# A nanobody interface with diaminopimelate epimerase

The starting design is a nanobody (VHH) that sits across a helix and a neighbouring strand of its target, a diaminopimelate epimerase sequence from Bacillaceae that may be a single domain of the enzyme. Every structure and binding effect described here is computed, not measured.

Target sequence: MSEDYAFRFHIKDSYPIDKPETKEAVVFTKIKTKAGDILFEGDVRVHVTSIGIFPVVKDIASAVSNKSLRQLLTAEVKRYVRPHRNFL

Starting nanobody: QVQLQESGGGLVQAGGSLRLSCAASGTSVSDLTVGWYRQAPGKERELVAGIFVSGFIFYADSVKSRFTISRDNAKNTVYLQMNSLKPEDTAVYYCAAIDERPTGGMYWGQGTQVTVSS

In silico complex, binder last:
Amino acid sequence: MSEDYAFRFHIKDSYPIDKPETKEAVVFTKIKTKAGDILFEGDVRVHVTSIGIFPVVKDIASAVSNKSLRQLLTAEVKRYVRPHRNFL
Amino acid sequence: QVQLQESGGGLVQAGGSLRLSCAASGTSVSDLTVGWYRQAPGKERELVAGIFVSGFIFYADSVKSRFTISRDNAKNTVYLQMNSLKPEDTAVYYCAAIDERPTGGMYWGQGTQVTVSS
Repeated sequence: MSEDYAFRFHIKDSYPIDKPETKEAVVFTKIKTKAGDILFEGDVRVHVTSIGIFPVVKDIASAVSNKSLRQLLTAEVKRYVRPHRNFL
Repeated sequence: QVQLQESGGGLVQAGGSLRLSCAASGTSVSDLTVGWYRQAPGKERELVAGIFVSGFIFYADSVKSRFTISRDNAKNTVYLQMNSLKPEDTAVYYCAAIDERPTGGMYWGQGTQVTVSS
């Protein structure tokens, strides 16, 4: 599934936003190919709510253009953020 | 496997200070997001402070300005400096870590008792 790509994530910041029970996490994101080429390096905002974790669609779309990679990035950043929920 | 060992708890009078230590082994503390939790009798465990790999720091409102979390990579240890202690700070304090490496998990220490007398 992610055999062609390597993902690295770090939470840089978190703060409440103007939506009920919602925190916005700022996640540094780096995507490399297996060959070591950097496809993306920057921030992806992720909304953390009582009912789920929702990466900001605009930030996913800005990071990568490939539809399959967008779906993979969405899944991978959610998987990364989920165990941090208690710290946010 | 990551292991965490808390120390530094004890009995202290209100207004006093304690420093808790969370010594990590199995990986560098620079790979860990570390949090301090506390649990008083009959209450749920609550996060009081955390330090992320990035250096981002969280404090609960109830301890803000009185507690300071820090990390010493050379000693592979995270500290919680607790000043101006109050009886309501009485609890077992636990450190917890998220291993930020790709195969990481979440780990807990055994806890250290802090008792603040009035």

Numbering is sequential along each chain and follows no antibody scheme. On the target helix, Phe87 lies against binder Thr33 (CDR1), Leu47 (framework), Phe52 (CDR2) and Ile98 (CDR3). The last two also meet target His84, and Phe52 reaches target Ile11 and Leu88. Binder Glu100 (CDR3) hydrogen-bonds to target Tyr80 and His84.

Along the strand, binder CDR2 residue Val53 touches target His10, Ser54 hydrogen-bonds to the backbone of target Ile11, and Phe56 covers target Lys12, Asp13 and Ser14.

## The helix face and the strand

Predicted engagement of the target by the Thr33Tyr/Ser54Asp mutant wanes sharply. No reliable binding pose emerges, so any explanation is an inference. Tyrosine may crowd target Phe87, while aspartate cannot donate a hydrogen bond to the target Ile11 backbone as serine can. The starting design stays.

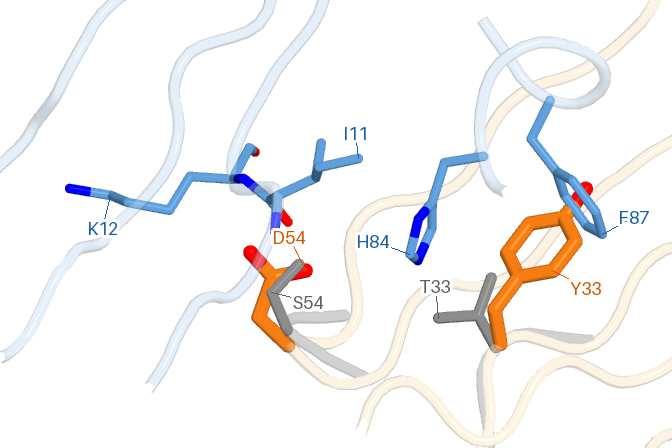
Thr33Tyr/Ser54Asp laid onto the earlier pose, with old side chains gray, new ones orange, and target Ile11, Lys12, His84 and Phe87 blue. Throughout, dashed lines are the polar contacts of just the one model drawn; the text follows the consensus of the predictions, so the two can differ.

Next comes Val34Thr in CDR1, and the predicted call is essentially no change in binding. The two side chains have nearly the same shape, and each only grazes target Phe87. Binder Val53 loses its contact with target His10, and the replacement is not kept.

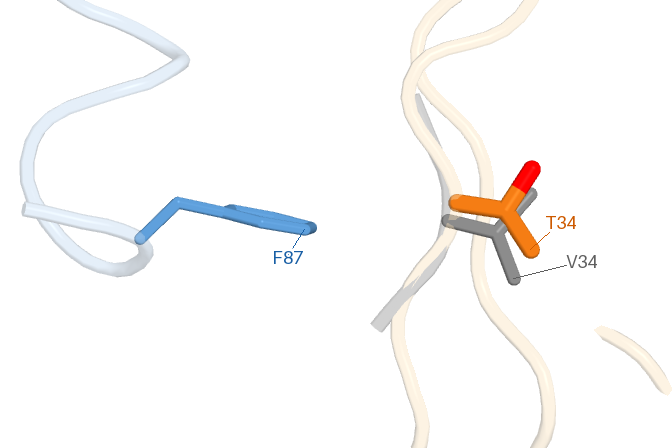
Val34Thr beside target Phe87.

The computed outcome of Phe56Leu/Ile98Pro is weaker binding, with no dependable pose. Leucine offers less flat surface to the target strand than phenylalanine does. Proline constrains the CDR3 backbone and may not reach target His84 and Phe87 as isoleucine does. Either could be responsible, and neither is kept.

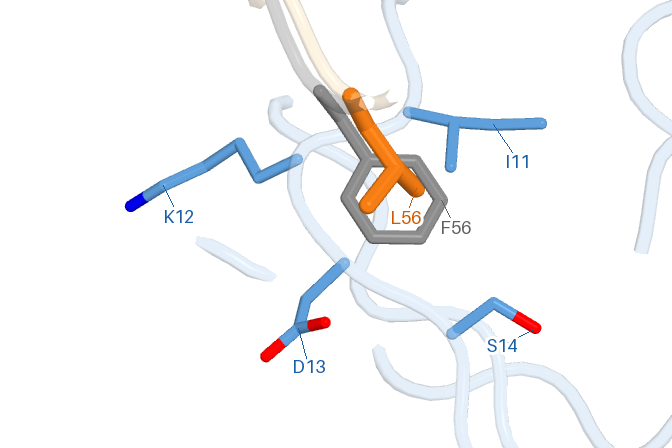
Phe56Leu beside target Ile11, Lys12, Asp13 and Ser14.

## Around target Tyr80, His84 and Phe87

Applied to the starting design, Phe58Asn/Glu100Asp strongly favors predicted binding. In CDR2, Phe58 only brushes target Phe87, whereas Asn58 hydrogen-bonds to its backbone. Asp100, one methylene shorter than glutamate, retains the hydrogen bonds to target Tyr80 and His84. Elsewhere, binder Thr33 gains a hydrogen bond and packing with target His84, and framework Tyr37 meets target Phe87.

The smaller polar side chains may let the helix settle closer, although their contributions cannot be separated. This mutant becomes the best design so far.

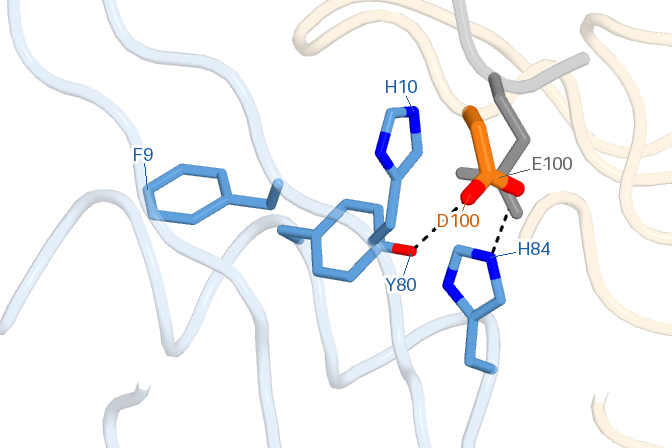
Glu100Asp with target Phe9, His10, Tyr80 and His84.

With Gly35Asp/Asn58Ser, modelled engagement falls steeply, and the binder cannot be placed with confidence. Gly35 in CDR1 lies just at the edge of target Phe87, so aspartate may force bulk and charge into a nonpolar space. Serine may also be too short to keep the backbone hydrogen bond that Asn58 makes. Both are discarded.

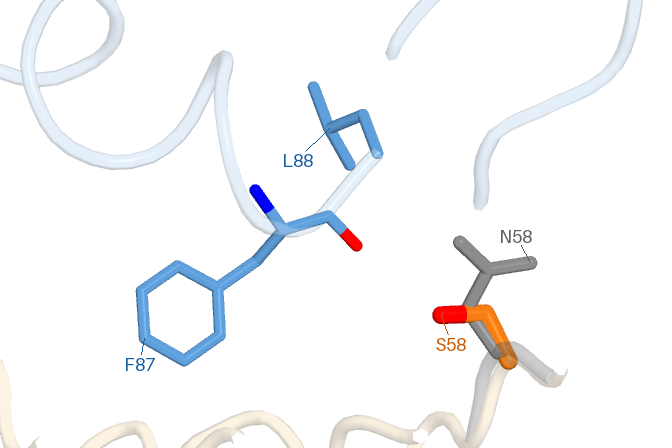
Asn58Ser laid onto the earlier pose, near target Phe87 and Leu88.

For Thr33Asn/Asp100Tyr, the prediction is greatly reduced binding. Asn33 reproduces threonine's contacts with target His84 and Phe87. Tyr100, however, gives up the hydrogen bonds to target Tyr80 and His84 and merely skims target Arg8, Phe9 and Tyr80. This points to the lost carboxylate, a good acceptor for tyrosine and histidine donors, though the pair does not isolate it. Neither replacement is kept.

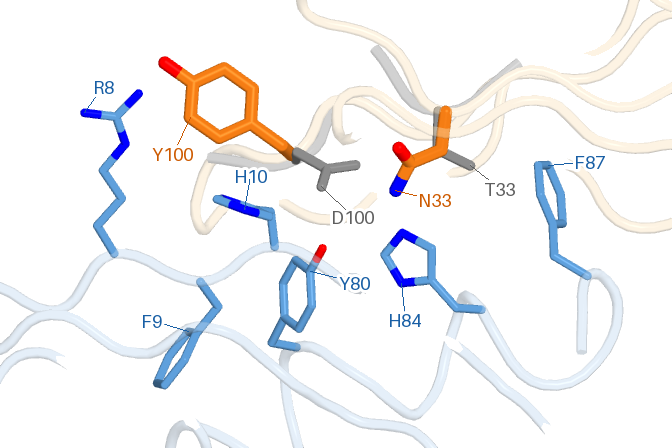
Thr33Asn/Asp100Tyr with target Arg8, Phe9, His10, Tyr80, His84 and Phe87.

The outcome of Val34Thr, now on the Phe58Asn/Glu100Asp background, is a predicted gain in binding. Residue 34 still has only glancing contact with target Phe87. Binder Ala96 now rests against that ring while Tyr37 leaves it, and Asp100 loses its hydrogen bond and packing with target Tyr80.

These contacts do not clearly explain the gain, but a replacement that is neutral in one background can evidently matter in another. Val34Thr joins the best design so far.

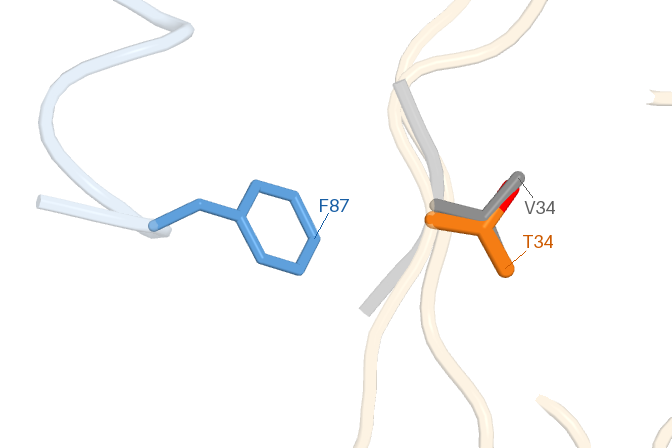
Val34Thr in the Phe58Asn/Glu100Asp background, beside target Phe87.

Applied to this design, Ala97Leu/Gly104Val strongly disfavors computed binding. In CDR3, Ala97 lightly touches target Phe87 and Gly104 lightly touches target Pro83. Neither larger side chain finds a lasting contact, and binder Asp100 loses its hydrogen bond to target His84. The added bulk may reshape the loop, and the mutant is set aside.

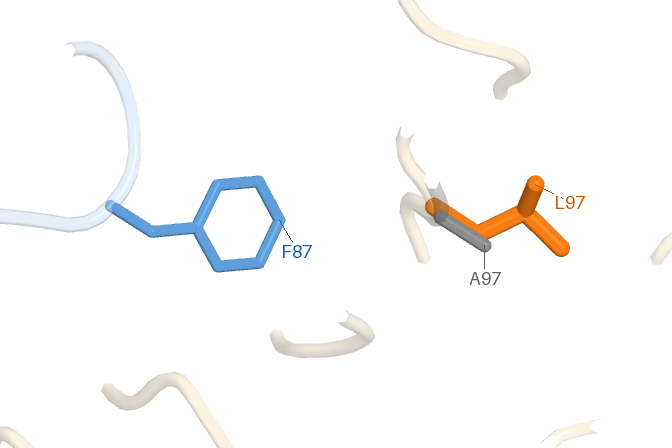
Ala97Leu near target Phe87.

## The hydrophobic patch between helix and strand

Predicted engagement by the Phe52Ile mutant drops markedly. Isoleucine still meets target His84, Phe87 and Leu88 but no longer reaches target Ile11. Binder Thr33 and Ile98 also lose their packing against target His84, and new contacts from Phe56 and Asn58 to target Leu88 do not compensate. The aromatic ring appears to bridge strand and helix in a way isoleucine cannot, and Phe52 stays.

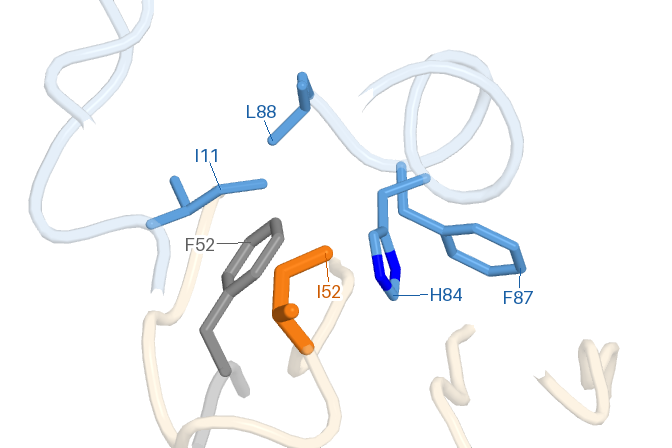
Phe52Ile among target Ile11, His84, Phe87 and Leu88.

Turning to Ile98Met/Met106His, the predicted call is much weaker binding. Met98 keeps isoleucine's contacts with target Pro83, His84 and Phe87. Further along CDR3, Met106 lies against target Asn86 and Phe87, whereas His106 only brushes target Pro83 and Asn86. Losing a flexible nonpolar cover for Phe87 seems the likelier cause, though Met98 may contribute. Both are dropped.

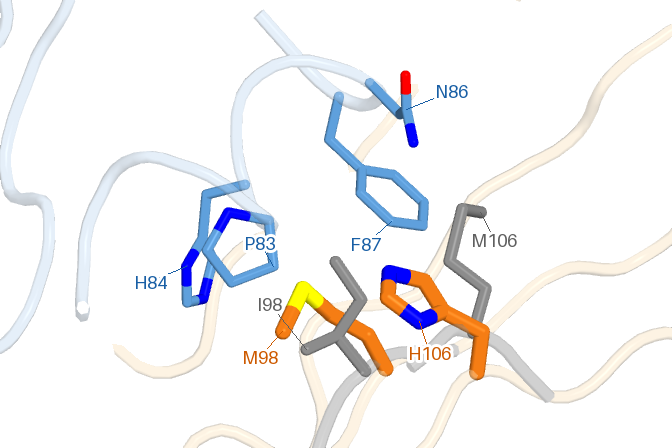
Ile98Met/Met106His with target Pro83, His84, Asn86 and Phe87.

The modelled outcome of Phe52Asn/Gly104Asn is a large loss of binding, with no trustworthy pose. Asn52 puts a small amide where a ring spans target Ile11 and the helix, which plausibly leaves nonpolar surface uncovered. Replacing Gly104 could also strain CDR3 near target Pro83. The best design so far is unchanged.

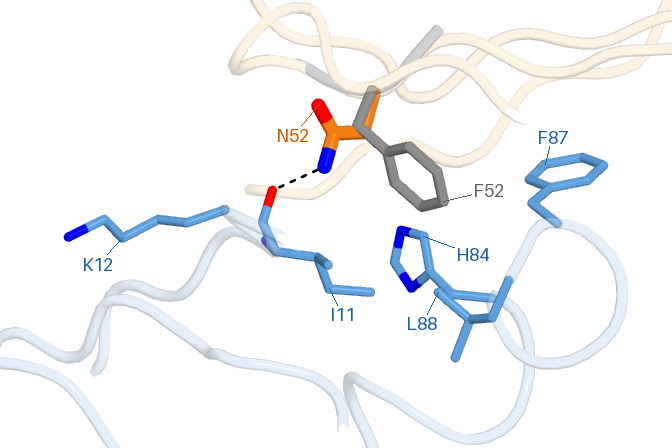
Phe52Asn with target Ile11, Lys12, His84, Phe87 and Leu88.

Applied to the same design, Thr33Val/Ala97Phe is expected to disfavor binding heavily, and its placement is again uncertain. Valine keeps threonine's shape against target His84 and Phe87 but lacks a hydroxyl to offer the histidine. Phenylalanine, like leucine earlier, may be too large for position 97. Neither is tested alone or carried forward.

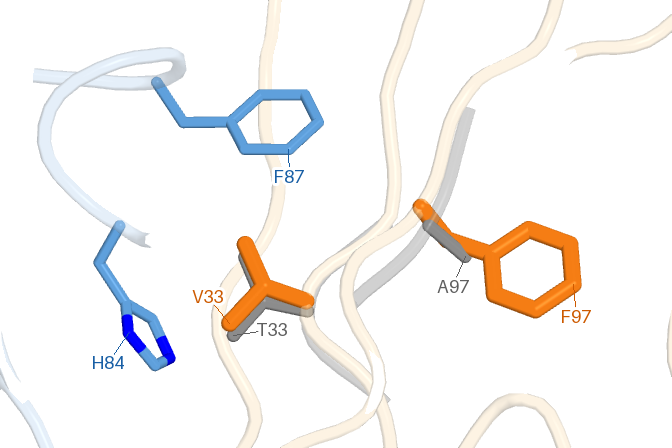
Thr33Val/Ala97Phe near target His84 and Phe87.

Computed engagement by the Gly35Phe mutant declines sharply. The new ring does lie against target Phe87, which glycine hardly reaches, and binder Asp100 regains target Tyr80. But binder Ala96 loses target Phe87, while Tyr37 loses a backbone hydrogen bond to target Asn86 and Met106 loses its packing there. Glycine probably leaves room for the end of the helix to seat, so Gly35 stays.

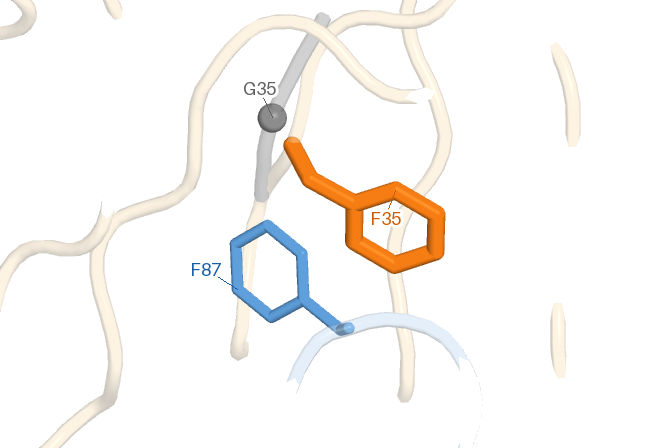
Gly35Phe beside target Phe87.

For Phe52Thr, the prediction is a severe reduction in binding. Threonine touches target Ile11 and hydrogen-bonds to its backbone but abandons target His84, Phe87 and Leu88. Binder Tyr37, Asn58 and Asp100 gain contacts, while Ala96 loses target Phe87 and Met106 loses target Asn86.

Isoleucine holds only the helix side and threonine only the strand side, which suggests that this position must span both. Phe52 is retained.

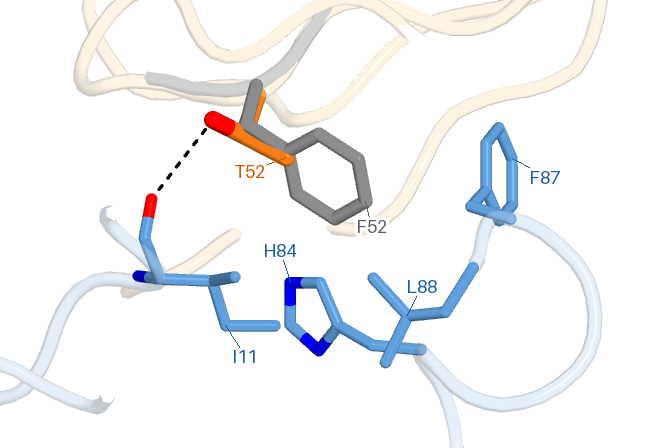
Phe52Thr among target Ile11, His84, Phe87 and Leu88.

## The CDR3 tip, the CDR1 base and the strand edge

The outcome of Pro102Asn/Thr103Leu is a gain in predicted binding. Asn102 gives up proline's contact with target Arg79, but Leu103 settles against target Tyr80, where threonine has no lasting contact. Binder Asp100 also recovers its hydrogen bond and packing with that tyrosine.

Leucine may steady the aromatic ring, and removing proline may let the loop adjust. Both replacements enter the best design so far and share the credit.

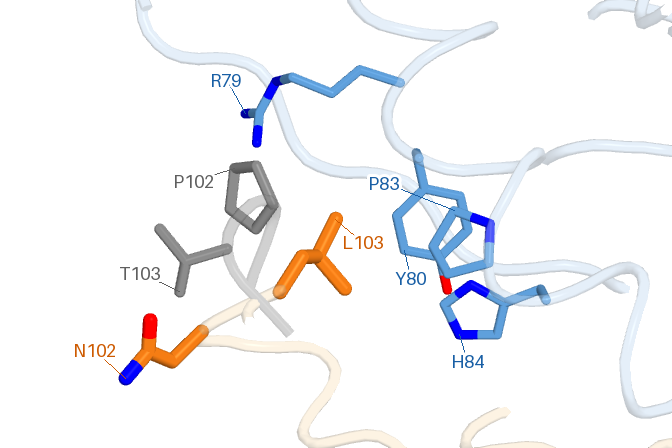
Pro102Asn/Thr103Leu with target Arg79, Tyr80, Pro83 and His84.

Applied to that design, Gly35Glu/Ser54Thr strongly disfavors modelled binding and leaves no reliable pose. Glutamate may crowd target Phe87, as proposed for aspartate and phenylalanine at this position. Ser54 touches target His10 and hydrogen-bonds to the Ile11 backbone, an arrangement that threonine's extra methyl could disturb. Neither replacement is kept.

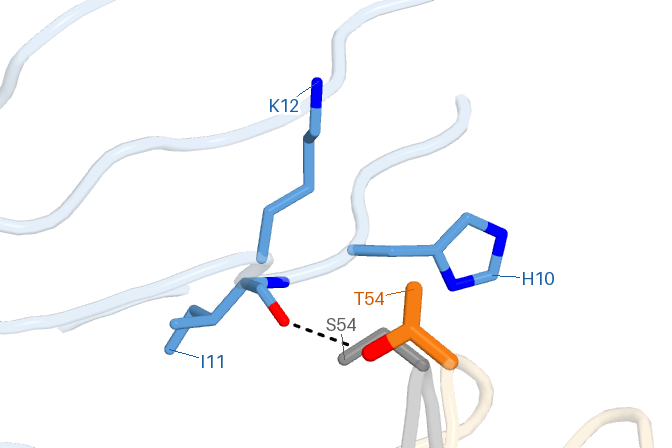
Ser54Thr beside target His10, Ile11 and Lys12.

## The whole interface

The best design overall is Val34Thr/Phe58Asn/Glu100Asp/Pro102Asn/Thr103Leu. It is predicted to bind far better than the starting nanobody, and its interface is modelled with confidence.

Final sequence: QVQLQESGGGLVQAGGSLRLSCAASGTSVSDLTTGWYRQAPGKERELVAGIFVSGFINYADSVKSRFTISRDNAKNTVYLQMNSLKPEDTAVYYCAAIDDRNLGGMYWGQGTQVTVSS

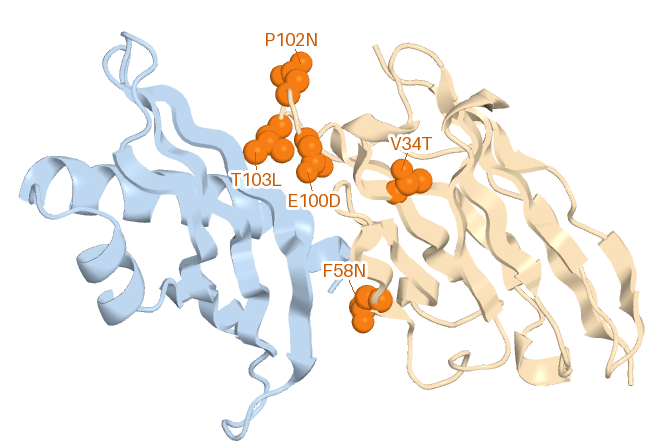
The final complex, with the target pale blue, the binder pale orange, and side chains that differ from the start as orange spheres.

The predictions favor a largely nonpolar cradle for target Phe87, built from binder Thr33, Leu47, Phe52, Ala96, Ile98 and Met106, with Gly35 leaving room. The clearest evidence, from single replacements, supports phenylalanine at 52 to span strand and helix, and glycine at 35. Threonine at 34 helps once Asn58 and Asp100 are present.

Around this cradle, the predictions favor polar side chains that reach the target backbone: Ser54 to Ile11, Tyr37 to Asn86 and Asn58 to Phe87. They also favor a short carboxylate at binder position 100 for target Tyr80 and His84, a nonpolar side chain at 103 against that tyrosine, and an aromatic ring at 56 over the strand. These last preferences rest on paired replacements and are less certain.

They argue against bulk or charge at binder position 35, smaller side chains at 52 and, more tentatively, larger ones at 97 and 104, proline at 98, or loss of Asp100 or Met106. Above all, they disfavor gaining a new contact at the expense of the fit around target Phe87.